Biochemist: What surface does the binder cover? The target is a NifU family protein, or possibly one domain of it: MDEVSVAAAVEELRRPLRADGADLVLVRADPRTALVELRLELDGVGCAECILPPERLAEVVADVLRRGIPQEFELVLHDPRIPPA

And this is the starting binder, a 93-residue minibinder: NQEELEELEELISKLSEKQYKKLIRELADIYFEMLSKATSEKDRRKYENFFEKYLRIKKIYRKAEKIRKKLGVKEEVEDESFIEKIKEFALSQ

Co-folded model of the target and the binder:
């Protein structure tokens, strides 16, 4: 897993999110464990309903990252809209 | 042409808040789908053009919203077909 490719893909994902006042933060990209960990930030969002539903957002984030990163990796996306257990 | 652009801006200006939120969500979905499938510079230009129109749509709506709020006028349109026309505009070119 190439950390530069991860960062580039995350930047592309951030564009529409930031346009709505949200953001996507890269928490870690660990090539040793092949882990990409992201966090959705909603603190600045003006239109929460403009953001894709949690399940669909997770799908498109995974699709975009996998297009940009040829190696296999595990994705963890922290979405504050998903209630804690 | 100019007449079509003016009609489109009028349609965007007439969206209810509920329709606007739905539209923006659907445009974001389309953008992410285009981004996930892009393999060429031509593809890159397509999703960049789409994103520019996405921002333009938001600007038009926000201007109309401010005017309606200032004048005390409420949204009067509930026709879902406006969303499809605006999506076609965003995908054009």
């Amino acid at each position: 897993m190439d950390e530069v490719s991860v960062a580039a893909a995350v930047e592309e994902l951030r564009r529409p999110l930031r346009a709505d006042g949200a953001d996507l933060v890269l928490v870690r990209a660990d090539p040793r464990t092949a882990l990409v960990e992201l966090r959705l930030e909603l603190d600045g969002v003006g239109c929460a309903e403009c953001i894709l539903p949690p399940e669909r957002l997770a799908e498109v984030v995974a699709d975009v990252l996998r297009r940009g990163i040829p190696q296999e990796f595990e994705l963890v996306l922290h979405d504050p809209r998903i209630p804690p257990a | 042409n100019q007449e079509e652009l003016e009609e489109l801006e009028e349609l965007i200006s007439k969206l209810s808040e509920k329709q606007y939120k739905k539209l923006i969500r659907e445009l974001a979905d389309i953008y992410f789908e285009m981004l996930s499938k892009a393999t060429s510079e031509k593809d890159r230009r397509k999703y960049e053009n789409f994103f520019e129109k996405y921002l333009r749509i938001k600007k038009i709506y926000r201007k109309a919203e401010k005017i309606r709020k200032k004048l005390g006028v409420k949204e009067e349109v509930e026709d879902e077909s406006f969303i499809e026309k605006i999506k076609e505009f965003a995908l054009s070119q």

Structural biologist: It lies across two helices and a neighbouring stretch bearing two cysteines, a face that mixes hydrophobic and charged side chains. Its own second and third helices make the contacts. All structures and effects here are computed, so each verdict comes from a prediction and not from an assay.

Biochemist: Taking the start as the working design, what do R25S and Y31F do?

Structural biologist: In helix 2, R25 lies against target E49 and C50 and hydrogen-bonds to the E49 backbone, while Y31 rests on target P16. Predicted binding is reduced. F31 keeps the proline contact, but S25 hardly reaches E49, so shortening the arginine is the likelier cause.

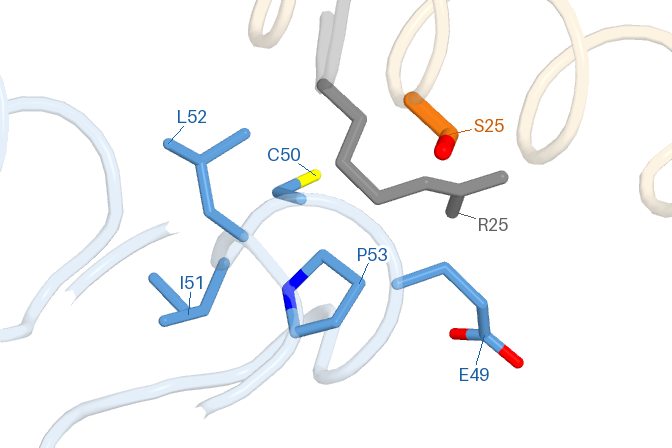
R25S near target E49 and C50, with the old side chain gray, the new one orange and target residues blue. Here and below, any dashes link polar atoms that lie close in one sampled model; the text follows the consensus of the predictions, so the two can differ.

Biochemist: What about D29I with R62Q?

Structural biologist: D29, in helix 2, touches target L52 and forms a salt bridge with target R56. R62, in helix 3, only grazes target A19. Predicted binding is greatly reduced. I29 still meets L52 but cannot pair with R56, and Q62 has no lasting contact. Binder K21 and R25 also lose their bonds to E49, so the aspartate may steady that whole region.

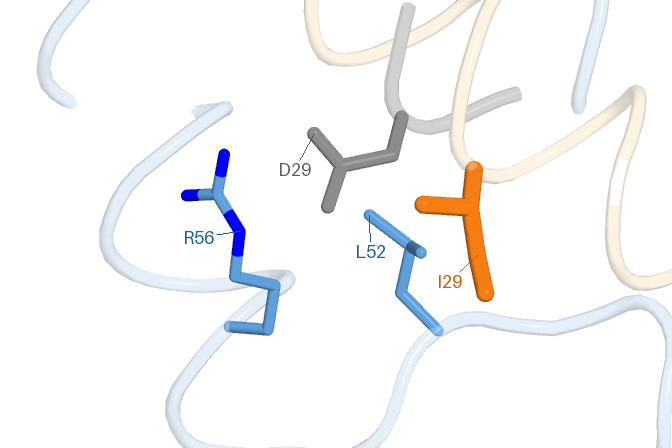
D29I beside target L52 and R56.

Biochemist: And K21D with I24V?

Structural biologist: Early in helix 2, K21 lies along target C47, E49 and C50, pairing with E49, and I24 touches C50. This variant's predicted binding is sharply reduced. V24 retains its contact, whereas D21 nearly loses touch. A short acid is probably a poor neighbour for that glutamate.

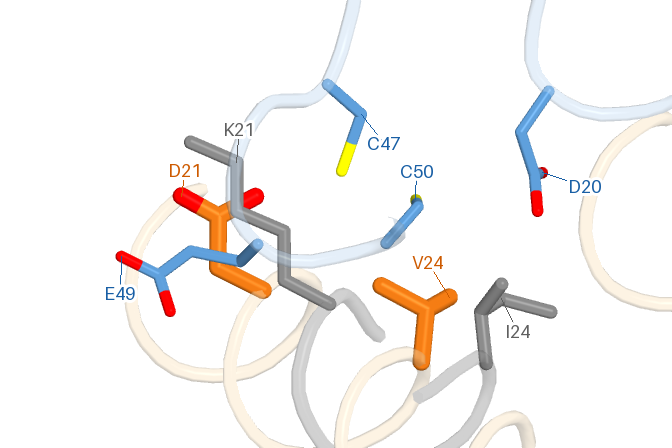
K21D and I24V near target C47, E49 and C50.

Biochemist: How do D29E and F32L fare?

Structural biologist: D29 meets target L52 and R56, and F32, in the middle of helix 2, sits among target L13, P16, L52 and V60. Together the mutations reduce predicted binding. E29 preserves the salt bridge, while L32 reaches only P16 and V60. Either the longer acid or the thinner packing could be responsible.

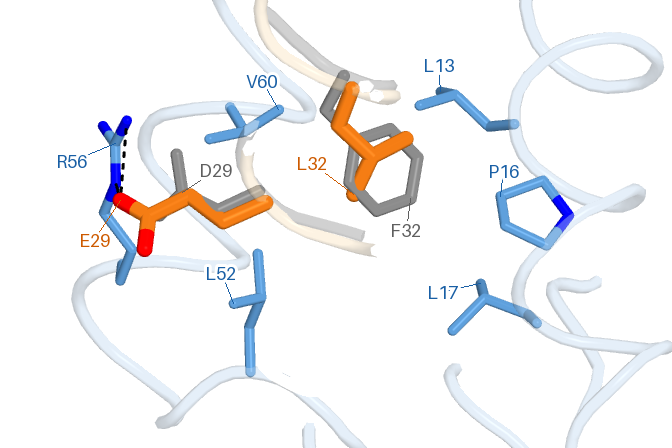
F32L and D29E with target L13, P16, L52, R56 and V60.

Biochemist: Suppose I24V comes with E33S?

Structural biologist: I24 touches target C50. E33, in helix 2, pairs with target R56 but lies near the like charge of target D63. Predicted binding is essentially unchanged. V24 holds C50 and S33 hydrogen-bonds to R56, so this salt bridge seems replaceable. The tolerance of valine also points to K21D as the earlier problem.

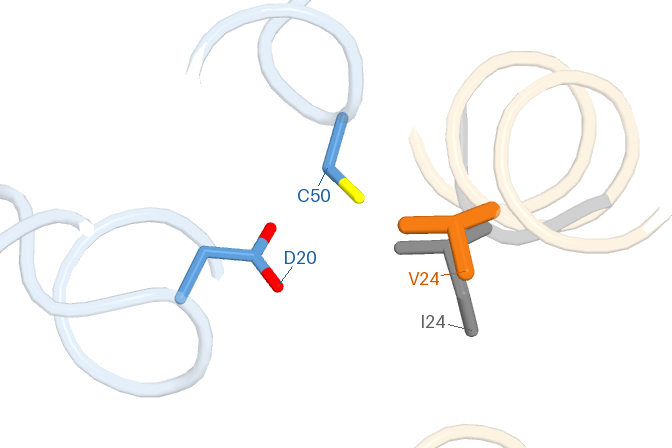
I24V near target D20 and C50.

Biochemist: What happens with Y47L and F51Y?

Structural biologist: Both are in helix 3, where Y47 brushes target E12 and F51 covers target R15 and P16. Predicted binding stays about level. L47 makes no steady contact, and Y51 trades P16 for a hydrogen bond to the R15 backbone, perhaps an even exchange.

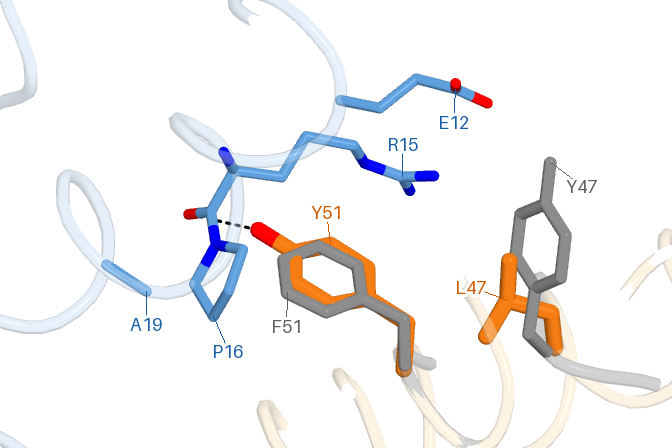
F51Y and Y47L with target E12, R15 and P16.

Biochemist: And D29E alongside Y47F?

Structural biologist: D29 engages target L52 and R56, while Y47 scarcely meets target E12. Here predicted binding is reduced. E29 still pairs with R56 but leaves L52, and F47 just skims target R15. Both variants with D29E lose ground, suggesting that length matters as well as charge.

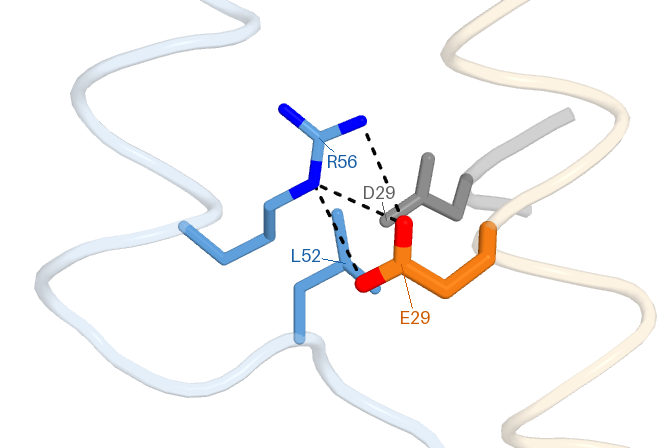
D29E beside target L52 and R56.

Biochemist: What comes of Y20F with E33L?

Structural biologist: Binder Y20 lightly touches target C50, and E33 pairs with target R56. Predicted binding is reduced by a wide margin. Neither replacement holds a contact, and binder R25, D29 and S36 each lose some packing. Leucine offers R56 no polar partner, which may explain it, though the missing tyrosine hydroxyl could contribute.

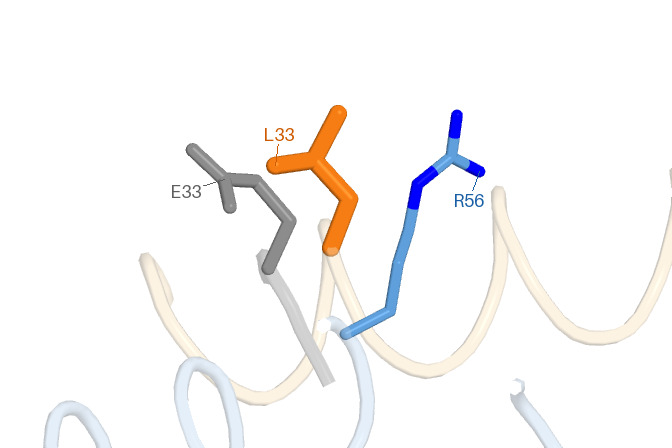
E33L near target R56.

Biochemist: How about the aromatic pair E33F and Y47W?

Structural biologist: E33 has its bridge to target R56, and Y47 its marginal contact with target E12. The result is reduced predicted binding. W47 settles against target R15, but F33 finds no partner. Again, a hydrophobic residue at 33 seems unsuited to its charged surroundings.

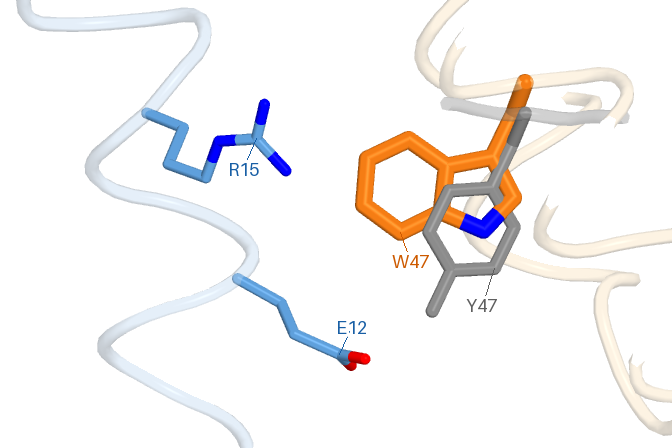
Y47W near target E12 and R15.

Biochemist: What of L35Y with K58Q?

Structural biologist: L35, late in helix 2, touches target E12 and V64 and has a backbone hydrogen bond with target R67. K58, in helix 3, lies on target A19 and pairs with target D20. Predicted binding is greatly reduced, and no reliable binding arrangement emerges. Crowding by tyrosine and loss of the salt bridge are both plausible, but inseparable here.

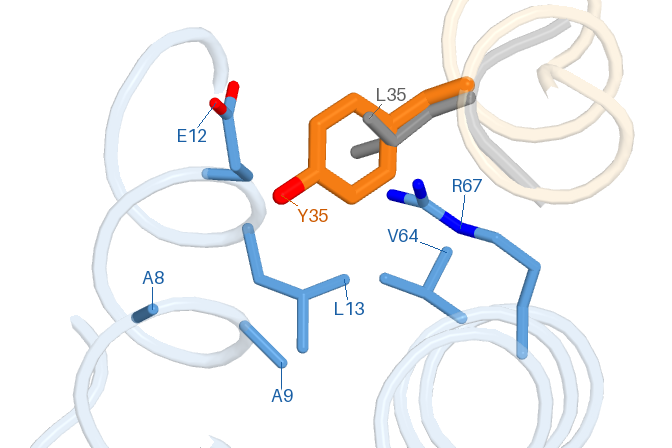
L35Y laid onto the earlier design's pose, near target E12, V64 and R67.

Biochemist: And L35D with Y47H?

Structural biologist: L35 rests on target E12 and V64, and Y47 grazes E12. These mutations leave predicted binding reduced. H47 remains peripheral. D35 gains a salt bridge to target R67, but puts negative charge beside E12 and hydrophobic V64, which may outweigh that gain. Binder E33 also loses its bridge to target R56.

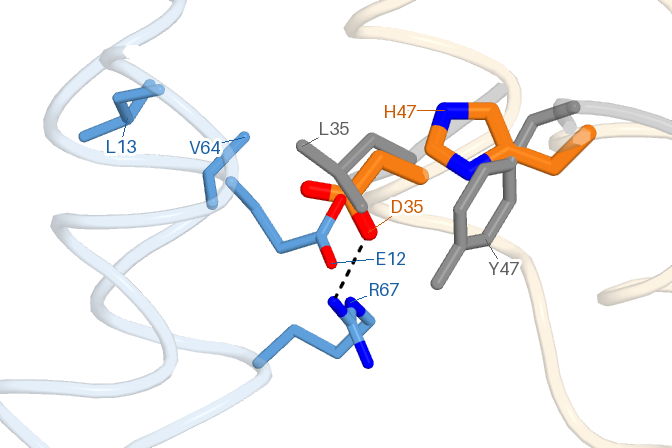
L35D and Y47H with target E12, V64 and R67.

Biochemist: What if F32L is paired with I24M?

Structural biologist: F32 spans target L13, P16, L52 and V60, and I24 meets target C50. Predicted binding is more or less unchanged. L32 keeps only V60, while M24 holds C50 and binder Y20 joins it. Leucine can apparently serve at 32, unless that extra packing masks a cost, which casts further suspicion on D29E.

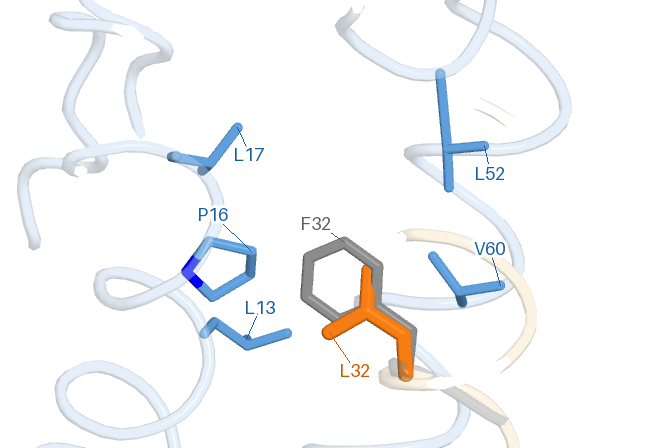
F32L facing target L13, P16, L52 and V60.

Biochemist: Then F32A with F51S?

Structural biologist: F32 occupies the hydrophobic patch, and F51 covers target R15 and P16. Predicted binding is severely reduced, and the binder cannot be placed with confidence. Removing both rings probably strips away too much nonpolar surface, though their separate shares are unknown.

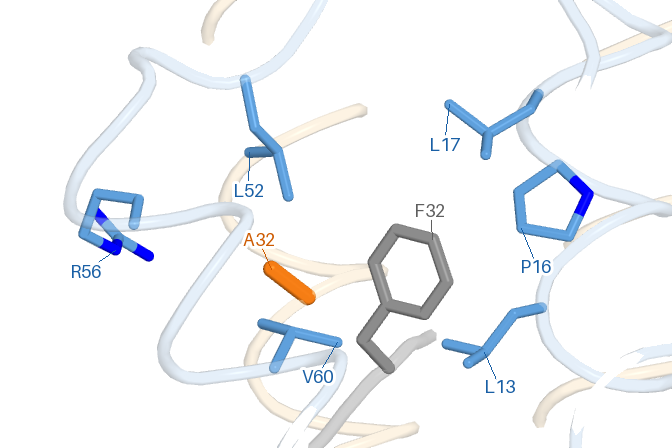
F32A facing target L13, P16, L52 and V60.

Biochemist: What do R25Y and F51Q give?

Structural biologist: R25 bonds to the backbone of target E49, and F51 lies on target R15 and P16. Again predicted binding is greatly reduced, leaving no trustworthy model of the complex. Tyrosine may not reproduce arginine's hydrogen bond, and glutamine may cover the proline poorly.

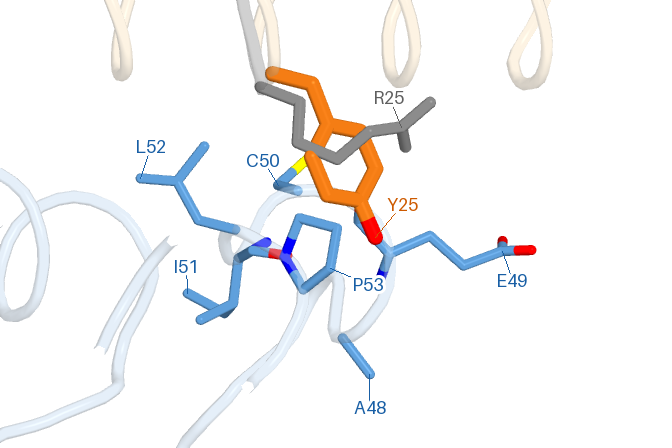
R25Y laid onto the earlier design's pose, near target E49, C50 and L52.

Biochemist: And D29L with F32M?

Structural biologist: D29 pairs with target R56, next to the patch under F32. This combination reduces predicted binding. L29 touches only target L52, and M32 meets P16 and L52. As with D29I, binder K21 and R25 lose their bonds to target E49, again implicating the missing aspartate.

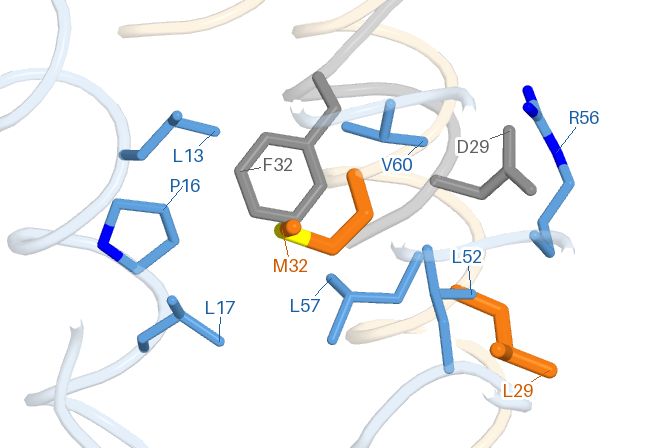
F32M and D29L with target P16, L52 and R56.

Biochemist: What about Y31A with E33Q?

Structural biologist: Y31 rests on target P16, and E33 sits between target R56 and D63. Predicted binding is improved, and this becomes the working design. A31 makes no steady contact and Q33 only brushes R56, but binder F32 adds target L17 and L57, and binder T39 reaches target R67. Less bulk may let the helix settle closer, while glutamine stays polar without repelling D63. Neither mutation can be credited alone.

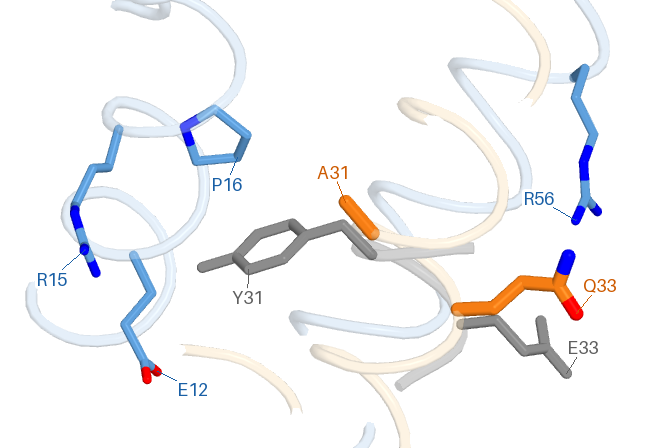
Y31A and E33Q with target P16 and R56.

Biochemist: On that background, what do Y54R and F82L do?

Structural biologist: Y54, in helix 3, hydrogen-bonds to target D20, while F82, in helix 4, has no regular target contact. The pair improves predicted binding and is carried forward. R54 forms a salt bridge with D20, L82 stays off the interface, and binder R25 gains target I51. The new charge pair is the likely reason, although an indirect effect of F82L remains possible.

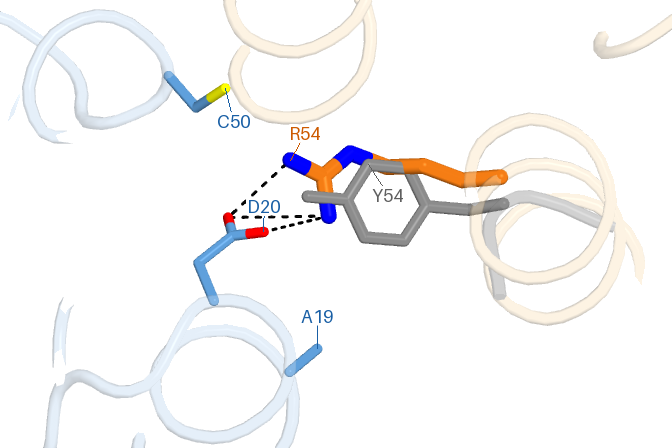
Y54R near target A19 and D20.

Biochemist: Which design is best overall?

Structural biologist: That one, carrying Y31A, E33Q, Y54R and F82L. Its interface is confidently modelled and its predicted binding is improved over the start: NQEELEELEELISKLSEKQYKKLIRELADIAFQMLSKATSEKDRRKYENFFEKRLRIKKIYRKAEKIRKKLGVKEEVEDESLIEKIKEFALSQ

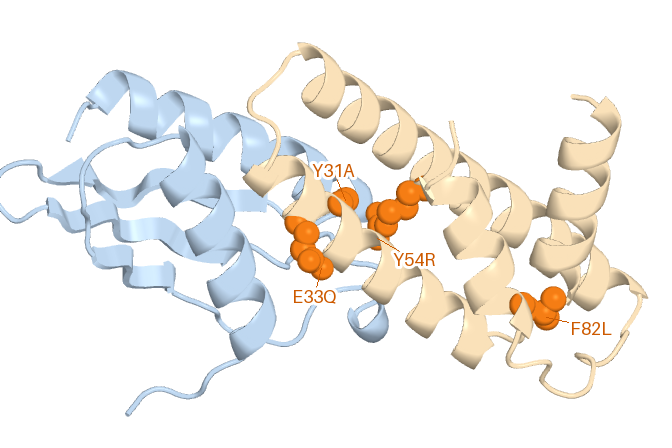
The whole final complex, target pale blue and binder pale orange, with side chains that differ from the start as orange spheres.

Biochemist: So what does this target want from a binder?

Structural biologist: The predictions favor a hydrophobic centre ringed by matched charges, though every mutation comes paired, so individual roles are inferred. In the centre, binder F32 covers target L13, P16, L17, L52, L57 and V60, with leucine tolerated in one pairing. An aromatic at binder 51 lies on target R15, and binder L35 on target V64.

Around them, the predictions favor binder K21 and R25 at target E49, a short acid at binder 29 for target R56, and binder R54 and K58 for target D20. Binder 33 does best neutral and polar alongside a small residue at 31, and 24 accepts several hydrophobic side chains. They argue against acids at binder 21 or 35, hydrophobic residues at 29 or 33, replacing R25 with serine or tyrosine, and shrinking both central rings at once.